The binder covers a stretch of the Myxococcia transcriptional regulator MraZ that runs from a pair of helices across neighbouring strands and loops, a surface that mixes charged side chains, hydrophobic patches and exposed backbone. It is a 71-residue minibinder that meets this surface with two helices of its own.

Target sequence: MFRGRHEHTIDVKGRLSIPRVFRGELVGGGENPPMLVNQKDHLALFPAEEWAKEEQVLLEMSRMDPDAQRLRRFYATGSTPCPIDTQGRILVPAFLRDHAGLEKNVVVAGVLERVEIWSPSRFEESHGATVCGLEDIQRSVDTRQSADRGRRT

Starting binder sequence: MSPEERERLVGKADLLLMFAAGNGDRAIAYLDEGGEENYAMAEIMMDAAEDYLRRALAVLEEIERLERESS

This is the structural model for those sequences.
């Protein structure tokens, strides 16, 4: 599980040092490298085993659903193997840096099953919106869970 | 095989082929950038493309097997 926020820098070639506390779990015990994946406003970095689970969900989506097809295309064109080098760095390709609006300063955040990479301004906007709406967000989740529990009983 | 199962398998192969193509395109982008690090990344992308393609071929073989059993 990944936790915490770290402020790091990315160099002009796209090299980003990964916080040491994240490196072991990102590499894991397998042979496959971590996967770097576009998100709406940021990037996610998955251990290979966690990405395999997300990939399986995509593989089972019906291509007859246009929204599912849009998601499938979004992830198929925006994911890349992303090995961590012996110095603990990854190379973030230019097209993903452009997508996430990454400049010199980045936020690297642990989000349980994955690591996220954000521009600081986008992170602050996203986190600020969540803080401002937290009670409504909690009520929405509680309502869905109560409705699901009631349907089962 | 049922139409629903055929559609599921074809959809799976379709997405595996999209992943393969995407990795191929990224490999070309790395080759265009040039340099030892980018060449190494291009090789990683090509290996991923090959793996996705192999998985798509396995789905095709499954479809062919199930169609043979249906006839």
């Amino acid at each position: 599980m990944f936790r915490g926020r770290h402020e790091h820098t990315i160099d002009v070639k796209g090299r980003l040092s990964i916080p040491r506390v994240f490196r072991g779990e990102l590499v894991g015990g397998g042979e496959n490298p971590p996967m770097l994946v576009n998100q709406k406003d940021h990037l996610a970095l998955f251990p290979a085993e966690e990405w395999a689970k997300e990939e399986q969900v995509l593989l089972e989506m019906s291509r007859m659903d246009p929204d599912a097809q849009r998601l499938r295309r979004f992830y198929a064109t925006g994911s890349t193997p992303c090995p961590i080098d012996t110095q603990g760095r990854i190379l973030v390709p230019a097209f993903l840096r452009d997508h996430a609006g990454l400049e010199k300063n980045v936020v690297v955040a642990g989000v349980l099953e994955r690591v996220e990479i954000w521009s600081p301004s986008r992170f602050e906007e996203s986190h600020g919106a969540t803080v401002c709406g937290l009670e409504d967000i909690q009520r929405s989740v509680d309502t869905r869970q109560s409705a699901d529990r009631g349907r089962r009983t | 095989m049922s139409p629903e199962e055929r559609e599921r398998l074809v959809g799976k192969a379709d997405l595996l082929l999209m992943f393969a193509a995407g990795n191929g395109d990224r490999a070309i982008a790395y080759l265009d950038e040039g340099g030892e690090e980018n060449y190494a990344m291009a090789e990683i992308m090509m290996d991923a493309a090959e793996d996705y393609l192999r998985r798509a071929l396995a789905v095709l073989e499954e479809i062919e097997r199930l169609e043979r059993e249906s006839s």

However plausible they look, the structures and binding effects described here are all computed, not measured. Each mutant is made from the incumbent, meaning the best design so far, and is compared with it.

## Mutant 1: E7P

Which direction does binding move with E7P?

Prediction: Downward, and steeply. In the first helix of the binder, Glu7 forms a salt bridge with target Arg63 and rests against target Met64. The mutant cannot be placed reliably on the target, so its contacts are unknown. Proline has neither a charge to pair with arginine nor a backbone NH to support a helix, and either loss could contribute. The starting design remains the incumbent.

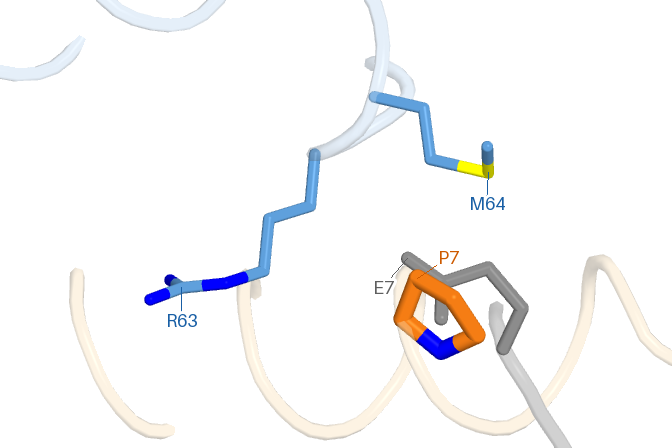
E7P beside target Arg63 and Met64, with the old side chain in gray, the new one in orange and target residues in blue. These views use one predicted model apiece and draw its polar contacts as dashes; some don't hold up in repeat predictions, and the text doesn't count them.

## Mutant 2: G11D

Would one anticipate that the G11D mutant binds less well than the incumbent?

Prediction: Yes, weaker binding is anticipated. Binder Gly11, a turn further along the first helix, hydrogen-bonds through its backbone to target Arg72. An aspartate might seem a natural partner for an arginine, but no dependable bound structure emerges. Possibly the helix lies too close to the target here to accommodate a carboxylate.

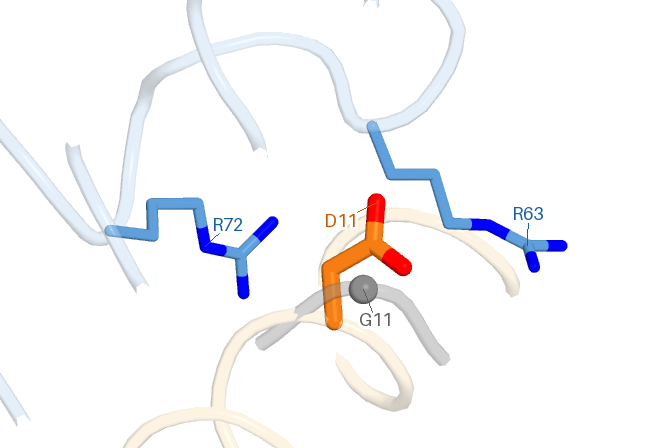
G11D with target Arg63 and Arg72.

## Mutant 3: M41V

Is the M41V mutant expected to keep, gain or lose binding?

Prediction: It is likely to lose binding. Met41, in the binder's second helix, lies against target Pro83. How the mutant sits is uncertain, but valine is shorter and may fail to reach the proline ring. Its branching next to the backbone also suits a helix less well. Met41 stays.

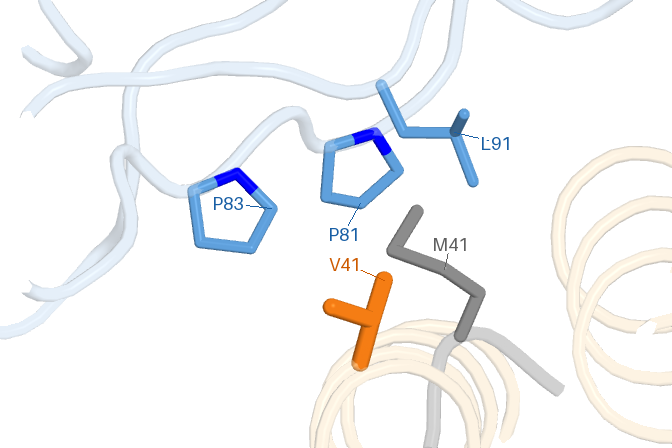
M41V with target Pro81, Pro83 and Leu91.

## Mutant 4: R26F

Does the R26F mutant outperform the incumbent at binding?

Prediction: Yes, it does. Arg26, in the binder's first helix, hydrogen-bonds to the backbone of target Thr77 and Ser79 and leans on target Phe95. Phenylalanine gives up those bonds and nestles among target Gly78, Thr80, Pro93, Phe95 and Leu96. Elsewhere, binder Asp14 gains a hydrogen bond to target Gln69. The largely nonpolar pocket probably suits an aromatic ring better than a charged group, which is costly to remove from water. R26F is carried forward.

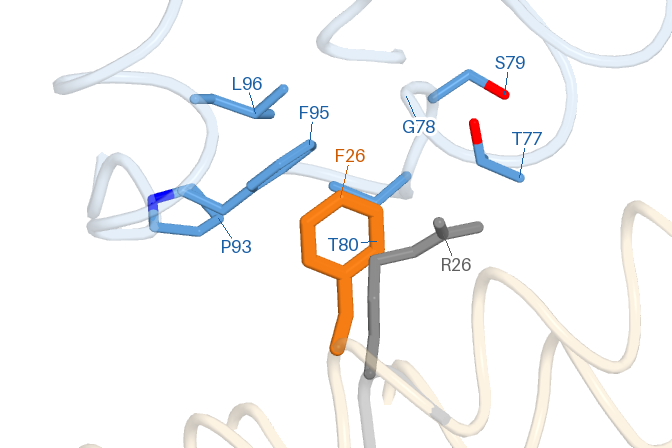
R26F among target Thr77, Gly78, Ser79, Thr80, Pro93, Phe95 and Leu96.

## Mutant 5: F26A

If the incumbent acquires F26A, which way does binding move?

Prediction: Most likely downward, by a wide margin. The ring that touches target Gly78, Thr80, Pro93, Phe95 and Leu96 is cut back to a methyl group, and the mutant has no trustworthy placement. Alanine presumably leaves the pocket empty, which suggests that being nonpolar is not enough without the size to fill it. Phe26 stays.

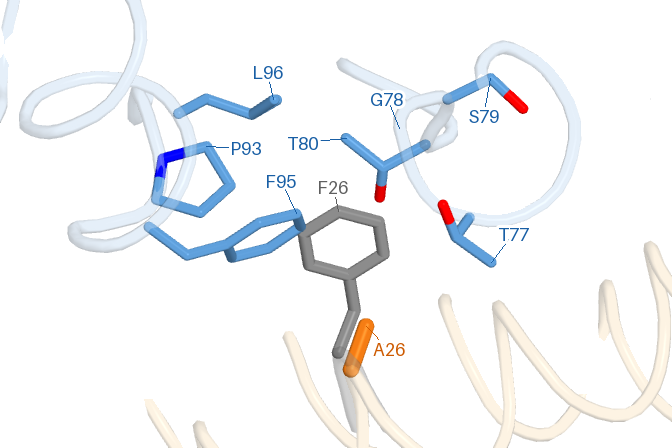
F26A with target Gly78, Thr80, Pro93, Phe95 and Leu96.

## Mutant 6: R8A and G11S

Do R8A and G11S together weaken or strengthen the binder's grip?

Prediction: They strengthen it. In the first helix, binder Arg8 gives up its salt bridge with target Glu60, and Ala8 makes no lasting contact. Binder Ser11 keeps the backbone hydrogen bond to target Arg72, adds a side-chain bond to it, bonds to the backbone of target Met61 and Arg63, and fits against Arg63. Binder Asp14 loses its salt bridge with that same Arg63.

A small hydroxyl appears to suit this polar niche where aspartate does not, although the gain cannot be divided between substitutions made together. Both are carried forward.

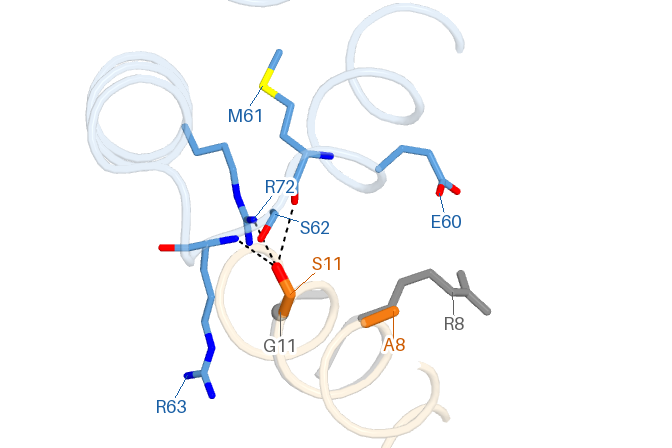
G11S and R8A with target Glu60, Met61, Ser62, Arg63 and Arg72.

## Mutant 7: L16Y

Which direction does binding take with L16Y?

Prediction: Downward. Leu16, in the binder's first helix, touches target Leu59, and tyrosine does the same. However, the salt bridge between nearby binder Lys12 and target Glu60 disappears. The larger ring may disturb its neighbours while finding no new partner of its own. Leu16 is retained.

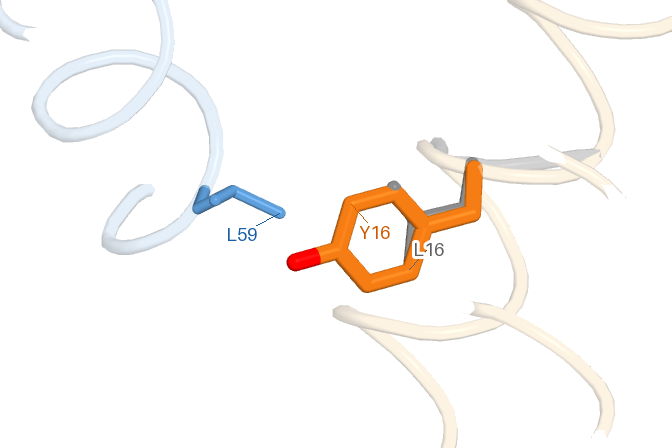
L16Y beside target Leu59.

## Mutant 8: F26R

Would one expect the F26R mutant to bind less well than the incumbent?

Prediction: Yes, much weaker binding is expected. Arginine recovers its hydrogen bonds to the backbone of target Thr77 and Ser79, but of the ring's packing partners it keeps only Phe95. Binder Asp14 gains a salt bridge with target Arg72 while losing its bond to Gln69. Binder Lys12 also parts from target Glu60, and binder Tyr30 from target Leu91. The added polar contacts seem a poor exchange for a filled pocket, and Phe26 stays.

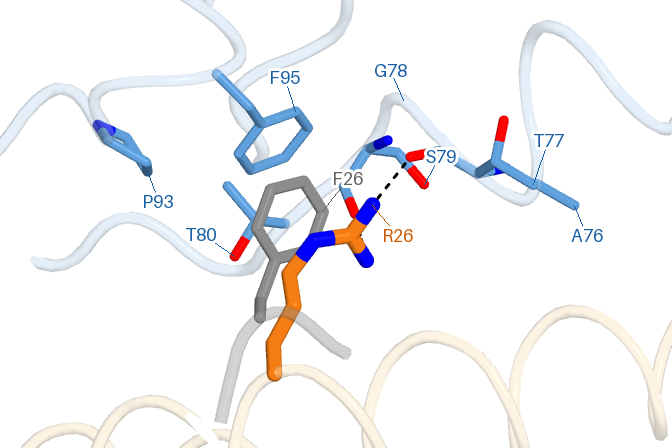
F26R with target Thr77, Gly78, Ser79, Thr80, Pro93 and Phe95.

## Mutant 9: L15W and N23D

Should a mutant carrying L15W and N23D keep, gain or lose binding?

Prediction: It is likely to lose a great deal. In the binder's first helix, Leu15 sits among target Leu58, Leu59 and Arg72, while Asn23 hydrogen-bonds to target Thr80. The mutant yields no convincing complex. Tryptophan may be too bulky for the leucine's space, and aspartate replaces a hydrogen-bond donor with a negative charge. Either or both could be responsible, and neither is kept.

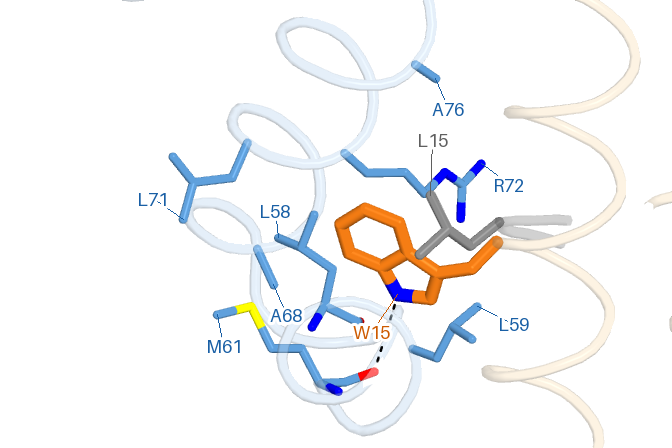
L15W with target Leu58, Leu59, Arg72 and their neighbours.

## Mutant 10: S11A

Does the S11A mutant bind better than the incumbent?

Prediction: No, it falls far short. Alanine still touches target Arg63 and keeps the backbone hydrogen bond to target Arg72. Gone are the serine's bonds to the Met61 and Arg63 backbone and its side-chain bond to Arg72, along with the salt bridge from binder Lys12 to target Glu60. Since the substitution removes only a hydroxyl, that group's hydrogen bonds are the likely reason for serine's advantage. Ser11 stays.

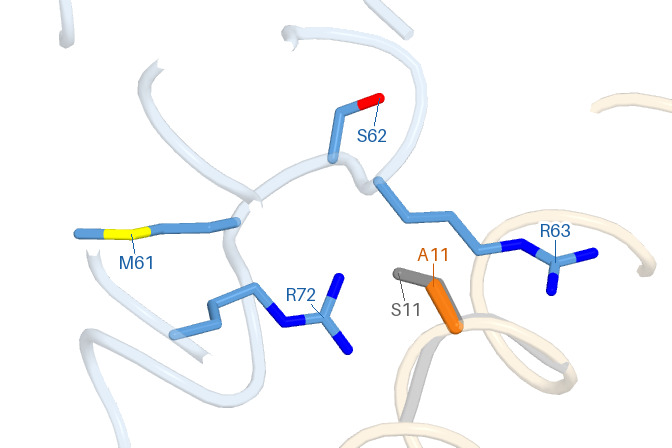
S11A with target Met61, Ser62, Arg63 and Arg72.

## Mutant 11: F26R and L60M

Supposing the incumbent acquires F26R and L60M, where does binding go?

Prediction: Sharply downward, most likely. Binder Arg26 again trades broad packing for bonds to the backbone of target Thr77 and Ser79, while still touching Phe95. Position 60, in the binder's second helix, has no consistent contact as either leucine or methionine. Binder Ser11 loses its bond to target Met61, and binder Ala48 its contact with target Pro81. F26R alone causes a large predicted drop in this same incumbent, so it suffices as an explanation. Neither substitution is kept.

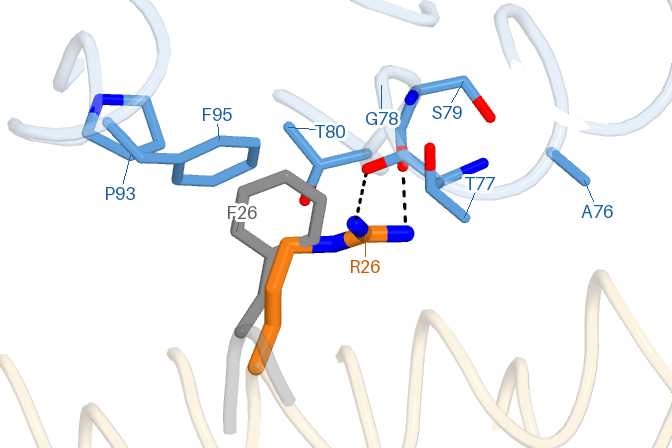
F26R near target Thr77, Ser79, Pro93 and Phe95.

## Mutant 12: M45S

Could you advise whether M45S loosens or tightens the binder's grip?

Prediction: It tightens it. Met45, in the binder's second helix, lies against target Thr80 and Pro81, and serine replaces that packing with a hydrogen bond to Thr80. Binder Phe26 now also reaches target Ser79 and binder Ala29 meets target Phe95, although binder Tyr30 leaves target Leu91. The smaller side chain may satisfy the threonine while letting the neighbouring helix settle closer to the pocket. M45S is carried forward.

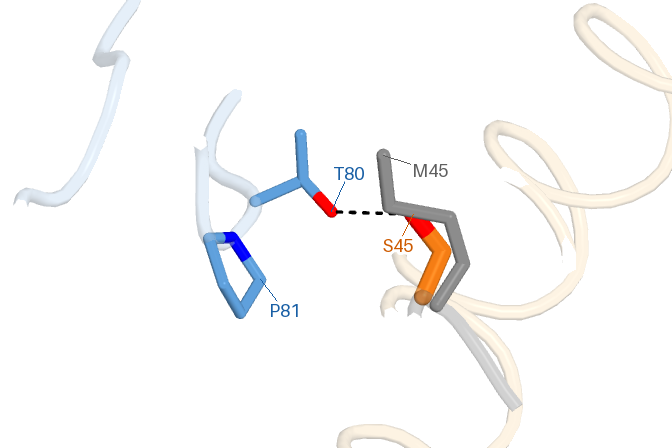
M45S beside target Thr80 and Pro81.

## Mutant 13: M18Q and N38G

Which direction does binding move with M18Q and N38G?

Prediction: Nowhere much; it stays about flat. Met18, in the binder's first helix, lies along target Arg72 and Arg73, whereas glutamine only grazes target Gln69, Arg73 and Ala76. Binder position 38, in the second helix, just brushes target Leu91 before and after. Meanwhile, binder Tyr30 gains packing against Leu91 and a hydrogen bond to its backbone, and binder Glu33 bonds to the backbone of target Ala94. These gains may offset the looser fit at position 18. The incumbent is unchanged.

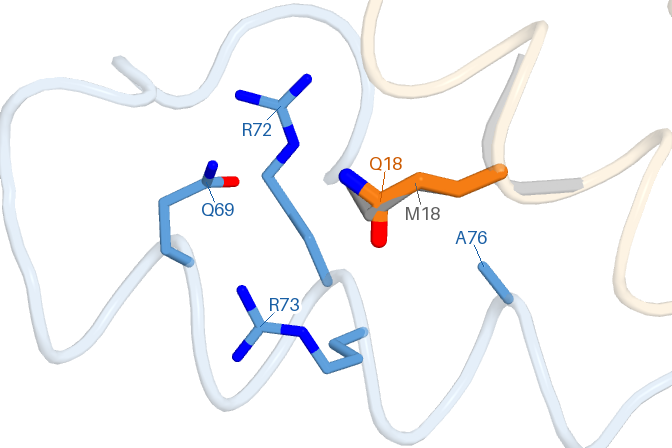
M18Q with target Gln69, Arg72, Arg73 and Ala76.

## Mutant 14: F26W

Would one anticipate poorer binding from the F26W mutant than from the incumbent?

Prediction: Yes, weaker binding is anticipated. Tryptophan touches the same pocket residues as phenylalanine and adds a hydrogen bond to the backbone of target Ser79, while binder Tyr30 gains one to target Thr80. Yet binder Phe19, Asn23 and Ala29 lose their respective contacts with target Glu55, Thr80 and Phe95. The larger ring may fit only by shifting the rest of the helix. Phe26 is retained.

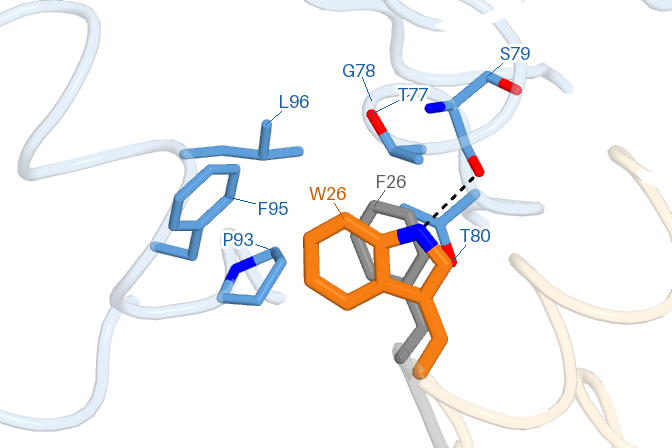
F26W among target Gly78, Ser79, Thr80, Pro93, Phe95 and Leu96.

## Mutant 15: A48I

May I ask whether the A48I mutant is expected to keep, gain or lose binding?

Prediction: It is likely to lose binding. Ala48, in the binder's second helix, touches target Pro81, and isoleucine finds no additional partner. As with F26W, binder Tyr30 takes over from Asn23 in bonding to target Thr80, while binder Phe19 and Ala29 come away from target Glu55 and Phe95. The extra bulk plausibly props the binder out of its closest fit. Ala48 stays.

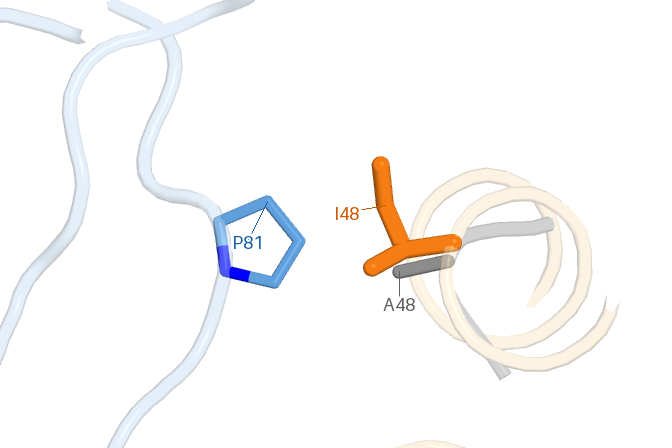
A48I beside target Pro81.

## Mutant 16: M18E

Does the M18E mutant outperform the incumbent at binding?

Prediction: No, it underperforms. Glutamate exchanges methionine's packing along target Arg72 and Arg73 for a salt bridge with Arg73, and binder Asp14 regains one with target Arg63. However, binder Asn23 loses its bond to target Thr80, and binder Ala29 its contact with target Phe95. Since the similarly shaped glutamine is tolerated, at least alongside N38G, the charge may be the difficulty, costing more to strip of water than the salt bridge repays. Met18 stays.

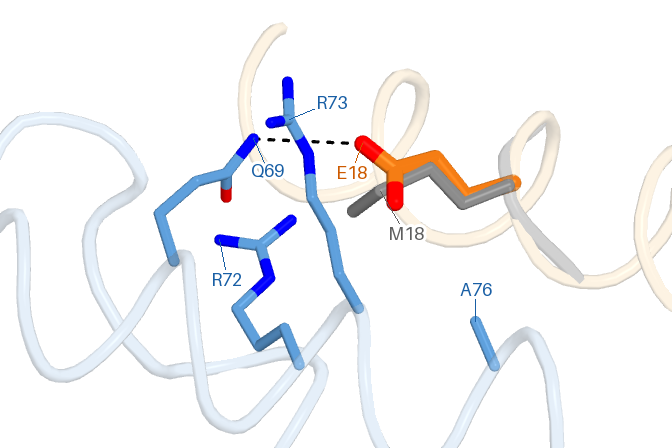
M18E with target Gln69, Arg72, Arg73 and Ala76.

## The best design and what the target favors

The best design overall is mutant 12, which carries R8A, G11S, R26F and M45S. It is predicted to bind far better than the starting design, and its interface is modelled with confidence.

Final binder sequence: MSPEEREALVSKADLLLMFAAGNGDFAIAYLDEGGEENYAMAEISMDAAEDYLRRALAVLEEIERLERESS

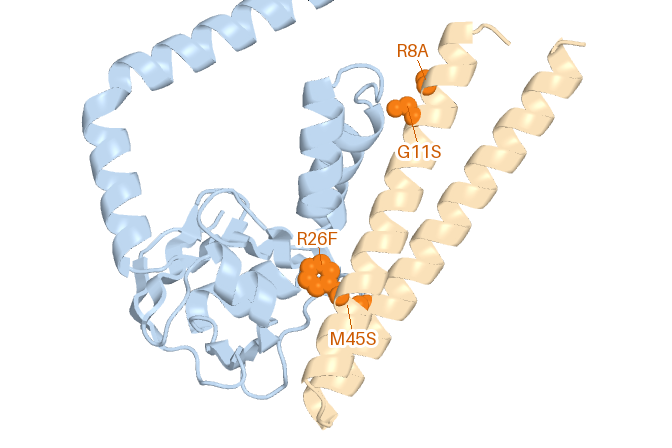
The whole final complex, with the target in pale blue, the binder in pale orange and the side chains that differ from the start as orange spheres.

The predictions most clearly favor phenylalanine at binder position 26, filling the pocket by target Pro93, Phe95 and Leu96, and serine at position 11, bonding to target Arg72 and the backbone of Met61 and Arg63. Arginine, alanine and tryptophan all do worse at 26. At 11, alanine falls well behind serine, and aspartate behind glycine. Facing target Thr80 to Pro83, the favored binder residues are a small polar serine at 45, a compact alanine at 48 and a longer methionine at 41.

Against the target's helices, the modelled interface uses the hydrophobic binder residues Leu15, Leu16, Met18 and Phe19, with some latitude for a neutral replacement at 18. Binder Glu7, Lys12, Glu37 and Arg55 pair with target Arg63, Glu60, Arg15 and Glu55 respectively, and binder Asn23 and Tyr52 add hydrogen bonds, though most of these positions are not tested individually.

The predictions disfavor proline at helical position 7, extra bulk at 16 or 48, a negative charge at 18, and L15W combined with N23D. They favor side chains sized to their sites over those that add a hydrogen bond or salt bridge at the expense of the surrounding fit.